# Designing a minibinder against a molybdopterin synthase sulfur carrier subunit

The target, this subunit from a Phycisphaerae bacterium: MAGDNITCTVLLFAKAAEVFGKRETQLTLPVQSTGNDLFGLLSEQVPEFAQLKCTCAIAVNKTLCSFETPIEDKAVVAILPPVSGG

The starting design, a minibinder of 94 residues: SLRNLKSSAMRRLLRKSLRSIRREYRRLRRAGMSRREIRRELNIYLRLLLANAEEAIREQAGGKMSDEQLDTVIEVYVNFFKREIRRLIRRLLQ

Predicted complex (target, then binder):
């Protein structure tokens, strides 16, 4: 398993948690996976989640980043819907 | 970069903060302050802007998530604002 996959904790806030049905989940991803890959896996589990990508921001270990940012092993990833109606 | 902010309210708040820093910088220059003095004053002003951002986020997001989740959201956005505003301050003082 070492070097082939990473694991991360995904925190889901507000509308994202409502749509996904959980506030927290664990994911296993190939090494060098990005926020795009992570969001894809969430959307495979709950198809309605795919519609949130254009309005949600992503943070890795409390740092706001792009969906193209690679996710490191044991990262905590937050999916942040808009703070106010946007 | 502003592209990472998906909320129009957050983008607007950051733009407003950046404009305030530029305005304060010009005021301090016209007052004849040295580069070192201006840096000190802008870093103090940054702390005020970050406190205002936290208050704005609490006001907009209050009641929509637990206090624990809200603290996480605030930390994420305030850290981003701090980084972006500090980048502007460095550029102004080059």
């Amino acid at each position: 398993m070492a070097g082939d996959n990473i694991t991360c904790t995904v925190l889901l806030f507000a509308k994202a948690a409502e749509v996904f049905g959980k506030r927290e989940t664990q994911l296993t991803l190939p090494v060098q996976s990005t926020g795009n890959d992570l969001f894809g896996l969430l959307s495979e589990q709950v198809p309605e989640f795919a519609q949130l990508k254009c309005t949600c921001a992503i943070a890795v270990n409390k740092t706001l980043c792009s969906f193209e940012t690679p996710i490191e092993d044991k990262a905590v990833v937050a999916i942040l819907p808009p703070v106010s109606g946007g | 970069s502003l592209r990472n902010l998906k909320s129009s309210a957050m983008r607007r708040l950051l733009r407003k903060s950046l404009r305030s820093i530029r305005r304060e910088y010009r005021r301090l220059r016209r007052a004849g302050m040295s580069r070192r003095e201006i840096r000190r004053e802008l870093n103090i002003y940054l702390r005020l802007l970050l406190a205002n951002a936290e208050e704005a986020i609490r006001e907009q997001a209050g009641g929509k998530m637990s206090d624990e989740q809200l603290d996480t959201v605030i930390e994420v956005y305030v850290n981003f604002f701090k980084r972006e505003i500090r980048r502007l301050i460095r550029r102004l003082l080059q």

The site includes the target's strand residues F13, A57, A59 and L80, and loop segments around C56, L64 and V83. The binder's N-terminal loop reaches target T55–A57, L64, C65 and P82, while its helix 3 lies across target F13, K62, L64 and V83. All structures and outcomes here are computed, and none is measured in a lab.

Each trial changes the working design, the best one so far. Substitutions always refer to the binder.

## The N-terminal loop and helix 2

Trial 1. My read on N4R is that predicted affinity hardly changes. Binder N4 rests against target L64 and C65. Arginine keeps these contacts and adds a hydrogen bond to the L64 backbone, perhaps too exposed to water to be worth much. N4 stays.

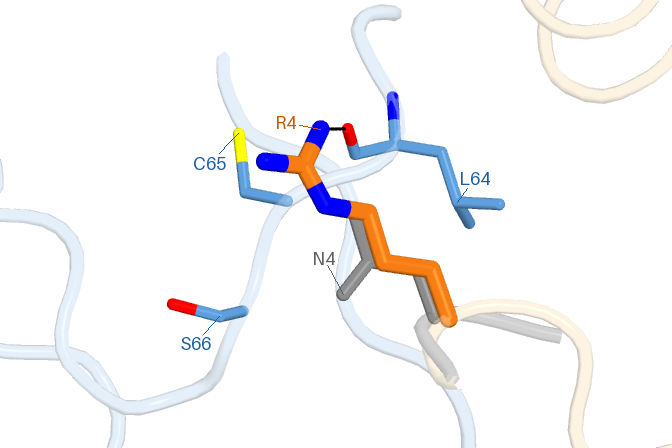
N4R beside target L64, C65 and S66, with the old side chain in gray, the new one in orange and the target's residues in blue. These views use one predicted model apiece and draw its polar contacts as dashes; the description keeps to bonds found in a majority of the models.

Trial 2. N4M+L5Y+K6D has an unfavorable predicted effect on binding. In the working design, N4 and L5 touch target L64, while K6 lies along target T55–A57 and hydrogen bonds to the C56 backbone. The variant cannot be placed reliably, so its contacts are unknown. Charge reversal at position 6 is a plausible cause, but the substitutions cannot be separated, and none is kept.

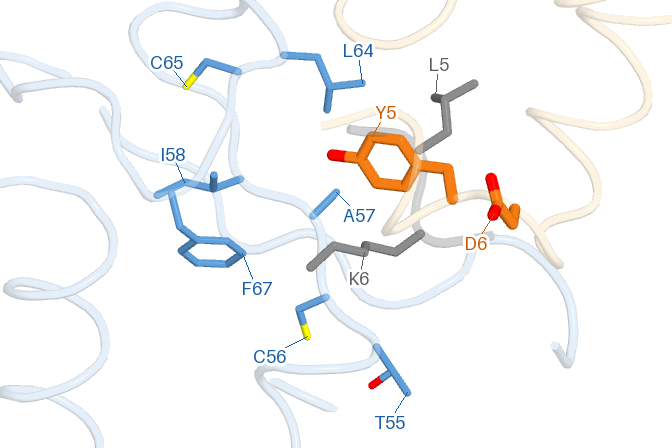
K6D and L5Y near target T55–I58, L64, C65 and F67, with the variant laid onto the earlier design's pose.

Trial 3. Relative to the working design, I57D is predicted to bind worse. Binder I57, in helix 2, only grazes target V83, and with aspartate the binding position becomes uncertain. A charge may be poorly tolerated beside the nonpolar valine, or isoleucine may help hold the binder's helices together. I57 stays.

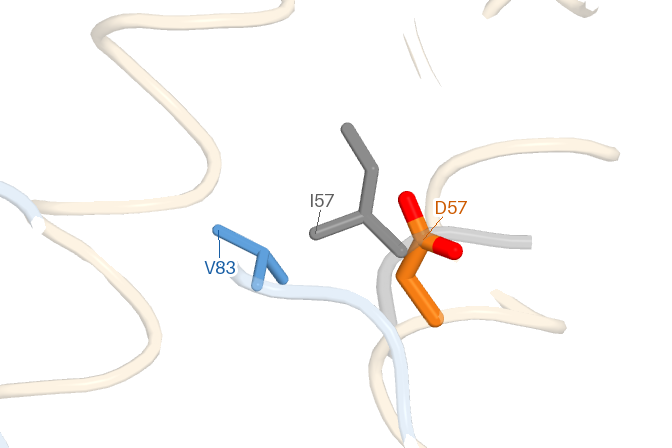
I57D with target V83.

## The binder's loops and the flanks of helix 3

Trial 4. For K64S+S66T+R83H, I read no real difference in predicted affinity. Binder K64, in the loop before helix 3, brushes target A14, V83 and S84. Binder R83, in helix 3, brushes target T63 and L64, and binder S66 has no lasting contact. None of the replacements engages the target steadily, which suggests the lost contacts contribute little. The set is not kept.

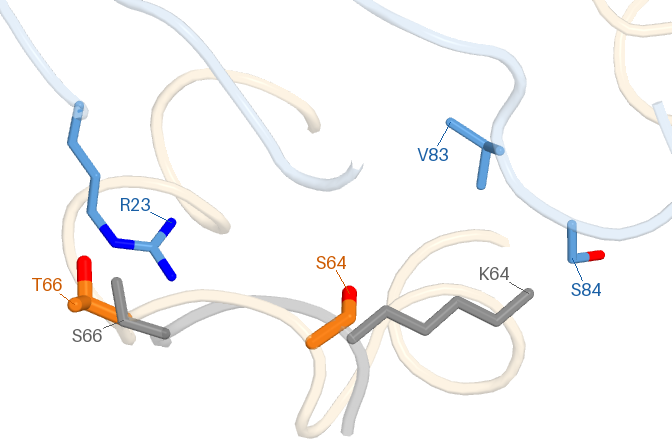
K64S and S66T with target R23, V83 and S84.

Trial 5. The computed effect of N4L is favorable for binding. Leucine keeps the contacts with target L64 and C65 and extends to target S66, although binder M10 loses its contact with target V83. A nonpolar side chain probably covers this patch better than an amide, which gives up bonds to water when buried. N4L enters the working design.

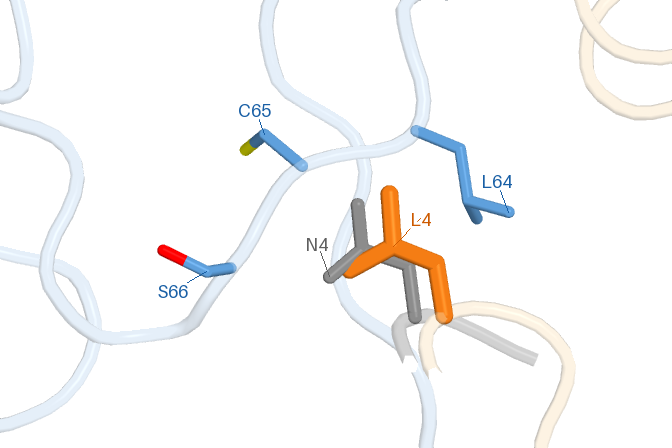
N4L with target L64, C65 and S66.

Trial 6. Against the working design, Q60A+K64Y+Q69E is expected to bind better. In helix 2, binder A60 settles against target V83, where glutamine only skims V83 and S84. Binder Y64 retains just a light touch on target A14. In helix 3, binder Q69 hydrogen bonds to the target L12 backbone; E69 trades this for a salt bridge with target R23 and stays against target F13.

Elsewhere, binder M10 regains target V83 and binder M65 meets target F13. Binder K6 adds a hydrogen bond to the target K53 backbone, while packing less closely against C56. The new charge pair is an attractive explanation, but no trial isolates it. All three substitutions are carried forward.

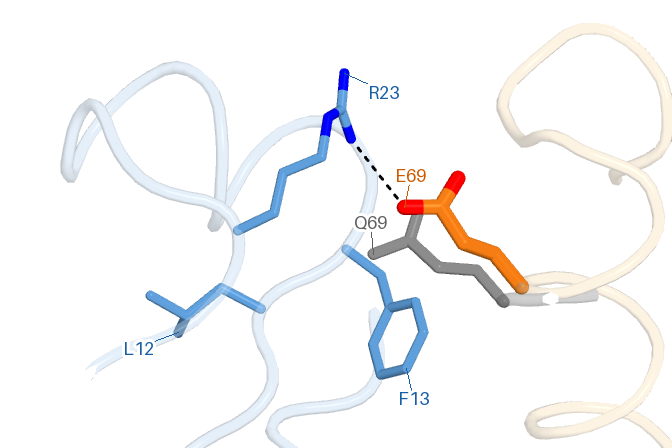
Q69E with target L12, F13 and R23.

Trial 7. My read on L4S is a large loss in predicted affinity. Leucine spans target L64, C65 and S66, whereas serine reaches only L64. The loop appears to shift, bringing binder L5 against target L64 and binder K6 against target C56 and F67, but this does not compensate. Serine is probably too small and polar to cover the patch. L4 stays.

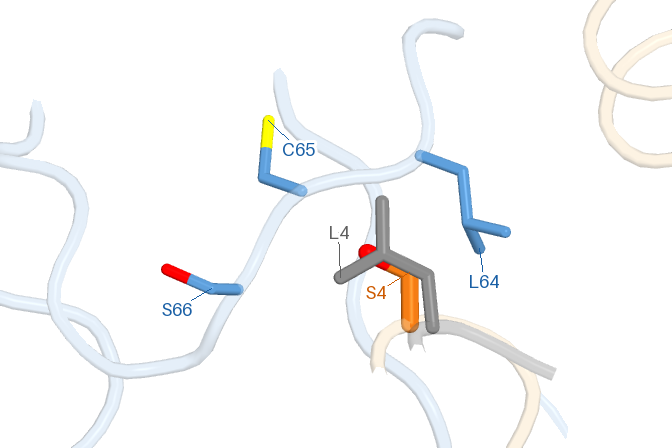
L4S with target L64, C65 and S66.

Trial 8. R83K comes out neutral for predicted binding. Arginine sits at the fringe of target T63 and L64, and lysine keeps the positive charge but grazes only T63. Binder K6 also loses its hydrogen bond to target K53, so that bond seems dispensable here. The binder keeps R83.

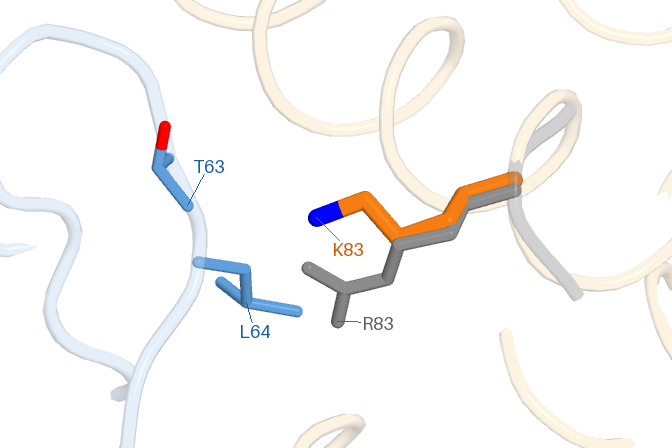
R83K with target T63 and L64.

Trial 9. Compared with the working design, L4M+L5V+K6I is predicted to bind far worse. It replaces the leucine covering target L64–S66, the lightly engaged L5, and the lysine that hydrogen bonds to the target K53 and C56 backbones. No dependable binding position emerges. Isoleucine has no polar side-chain group to stand in for lysine's, though any of the substitutions could be responsible. All are dropped.

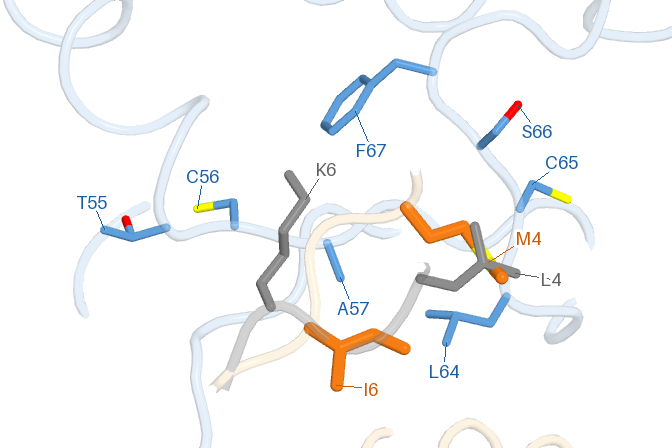
K6I and L4M with target T55–A57 and L64–F67.

## Helix 3 opposite target L64

Trial 10. I read F80Y as making no real difference to predicted affinity. Binder F80 leans on target L64, and tyrosine does the same. Its added hydroxyl shows no hydrogen bond to the target, consistent with the unchanged outcome. F80 stays.

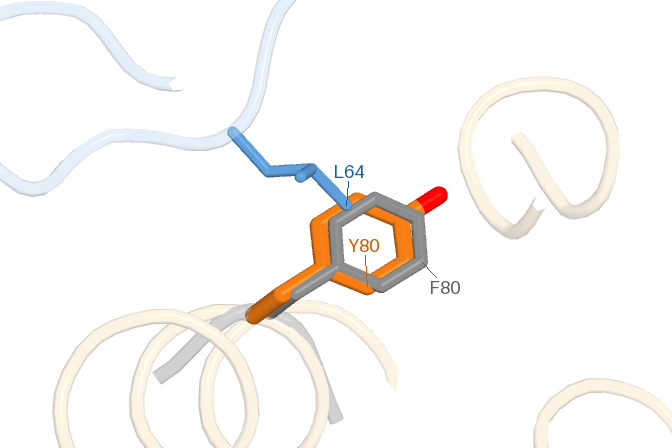
F80Y with target L64.

Trial 11. The modelled effect of F80L is strongly unfavorable for binding. Where phenylalanine sits firmly against target L64, leucine makes only glancing contact, and binder Y77 loses its contact with L64 too. The loss may reflect looser packing of this part of helix 3 against the target. F80 stays.

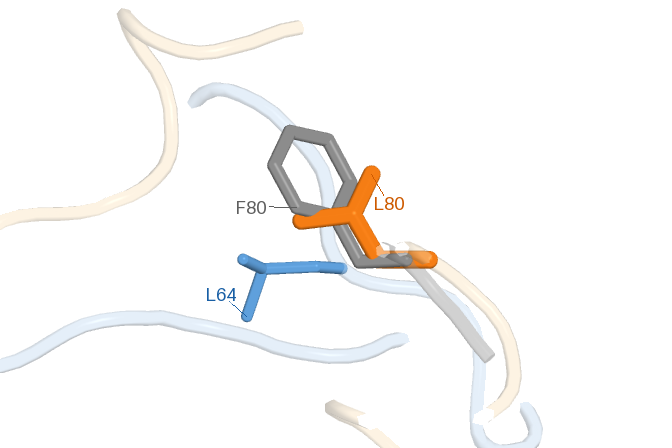
F80L with target L64.

Trial 12. Relative to the working design, F80D is expected to bind about the same. Aspartate, like phenylalanine, remains against target L64. This is surprising for a small charged residue beside a nonpolar one, and it means the leucine result cannot be put down simply to losing an aromatic ring or bulk. The outcomes track whether contact with L64 survives, but the contacts do not explain why aspartate preserves it. The binder keeps F80.

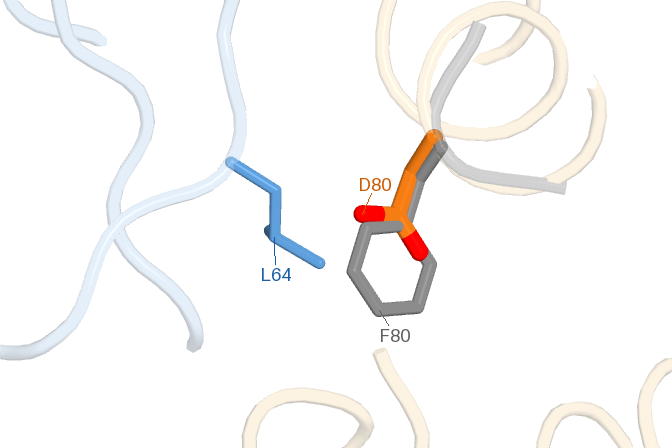
F80D with target L64.

## Around target C56 and F13

Trial 13. For K6L, my read is a large drop in predicted affinity. Binder K6 runs along target T55 and A57 and hydrogen bonds to the K53 and C56 backbones. Leucine loses all of this and merely brushes target L64. Binder L4 also comes away from target L64–S66, while binder L2 and L5 find target C65 and F67.

Lysine's long chain and terminal amine suit a surface with exposed backbone carbonyls, and I infer that it holds the whole loop in place. This would also fit the earlier sets containing K6D and K6I. K6 stays.

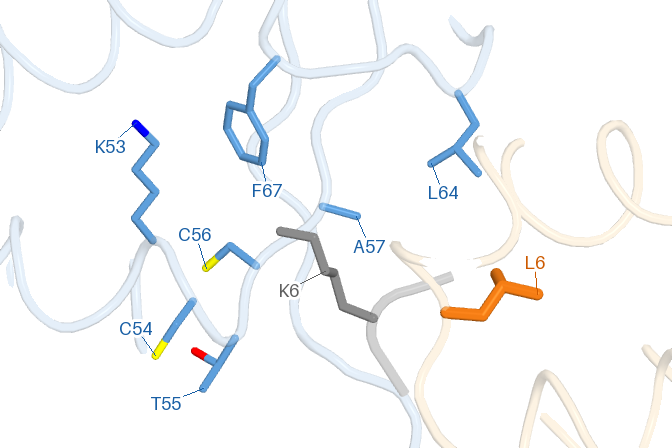
K6L with target K53–A57, L64 and F67.

Trial 14. T72I has a favorable computed effect on binding. Both threonine and isoleucine touch target F13 from helix 3, but isoleucine replaces the hydroxyl with more hydrocarbon, probably a better match for the aromatic ring. Binder M65 leaves F13, while binder S7 gains contact with target P82 and binder Y77 hydrogen bonds to the target P81 backbone. Part of the benefit may therefore come from better seating of the whole binder. T72I is carried forward.

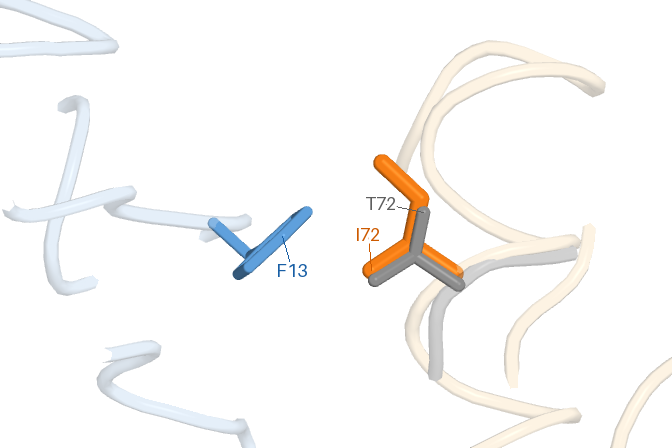
T72I with target F13.

## The N-terminal loop and outlying positions

Trial 15. Against the working design, L4R+S7R+R91K is predicted to bind far worse. Binder R4 hydrogen bonds to the target L64 backbone and touches L64 and C65, but lacks leucine's contact with target S66. Binder S7 nestles against target P82 and hydrogen bonds to the V83 backbone, whereas R7 has no steady partner. Position 91, in helix 3, stays clear of the target with either residue.

Binder K6 also loses target T55 and A57, and binder Y77 loses target L64, although binder L5 moves onto it. Either loop substitution could account for the decline. The set is dropped.

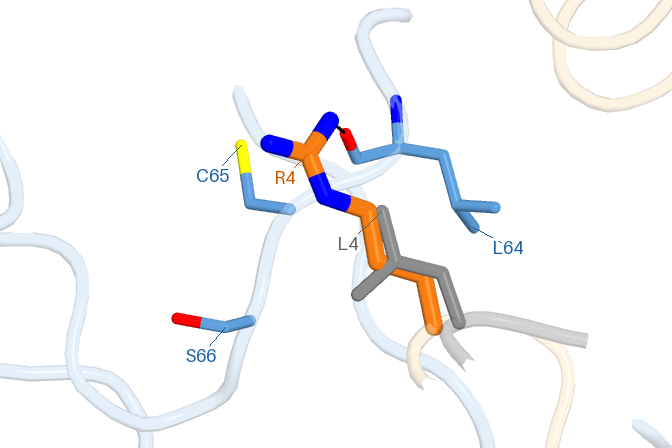
L4R with target L64, C65 and S66.

Trial 16. My read on R47K is essentially unchanged predicted affinity. Neither residue makes lasting contact with the target from this position in helix 2, and the charge is preserved, so there is little for the interface to respond to. R47 stays.

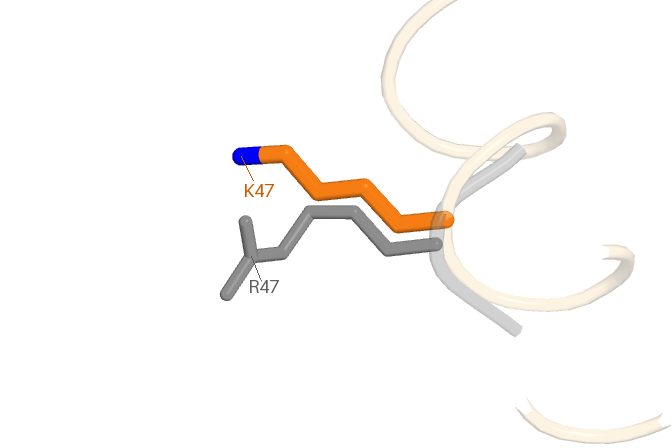
R47K, with no target residue close enough to be drawn.

Trial 17. The predicted effect of S7R alone is strongly unfavorable for binding. Serine's contact with target P82 and its hydrogen bond to the V83 backbone both disappear, and arginine forms nothing steady in return. Binder S8 takes over at P82 and binder L5 meets target L64, but binder K6 loses target T55 and A57, and binder I57 loses target V83.

Arginine is probably too large for the space and displaces the loop. S7R is thus enough to produce a loss like that in trial 15, though this does not show that L4R is harmless. S7 stays.

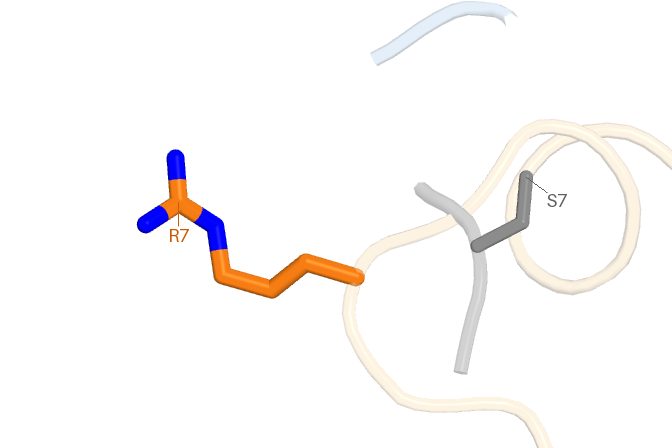
S7R with the old binder laid onto the new pose and no target residue close enough to be drawn.

Trial 18. Relative to the working design, L4I is expected to bind worse. Isoleucine touches the same target L64, C65 and S66 as leucine, so the difference shows up among its neighbors. Binder K6 exchanges packing with target T55 for C56, and binder S7 loses contact with target P82. Branching closer to the backbone may alter the loop's shape. L4 stays.

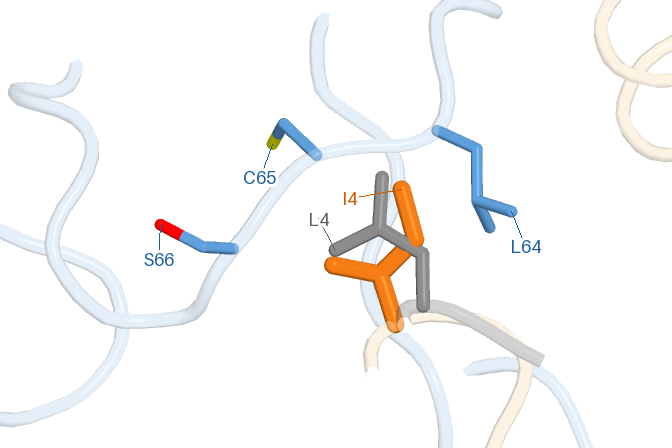
L4I with target L64, C65 and S66.

## The whole interface

The best design carries N4L+Q60A+K64Y+Q69E+T72I. It is predicted to bind far better than the starting design, and its interface is modelled with confidence.

Its sequence: SLRLLKSSAMRRLLRKSLRSIRREYRRLRRAGMSRREIRRELNIYLRLLLANAEEAIREAAGGYMSDEELDIVIEVYVNFFKREIRRLIRRLLQ

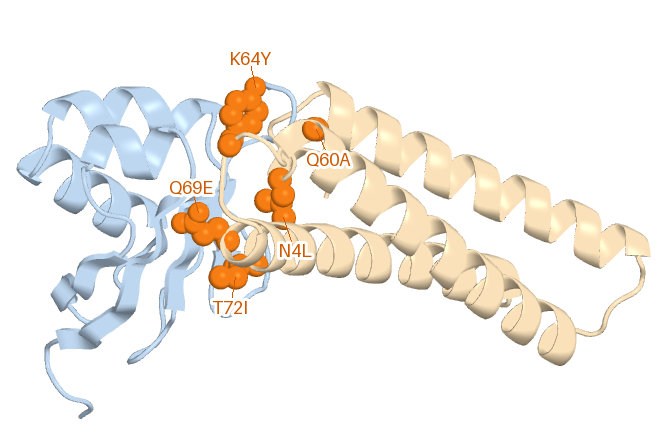
The whole final complex, with the target in pale blue, the binder in pale orange and the side chains that differ from the start as orange spheres.

In the binder's N-terminal loop, the predictions favor leucine at position 4 to cover target L64–S66, lysine at 6 along target K53–A57, and a small serine at 7 beside target P82 and V83. These residues appear to work together, since changing one often disturbs the others.

In helix 3, the predictions favor nonpolar I72 beside V73 against target F13. Binder E69 and E75 supply negative charges for target R23 and K62, though neither is tested alone. Binder V76 and Y77, never varied, cover target L64 and L80, with Y77 also bonding to the P81 backbone. Binder position 80 accepts phenylalanine, tyrosine or aspartate against target L64, so no simple rule emerges there. Target V83 is met by the binder's nonpolar M10 and I57, along with Y77.

The predictions argue against serine or isoleucine at binder position 4, replacing K6 with a nonpolar residue, arginine at 7, aspartate at 57 and leucine at 80. Exchanging arginine for lysine at the outlying positions 47 and 83 offers no predicted gain.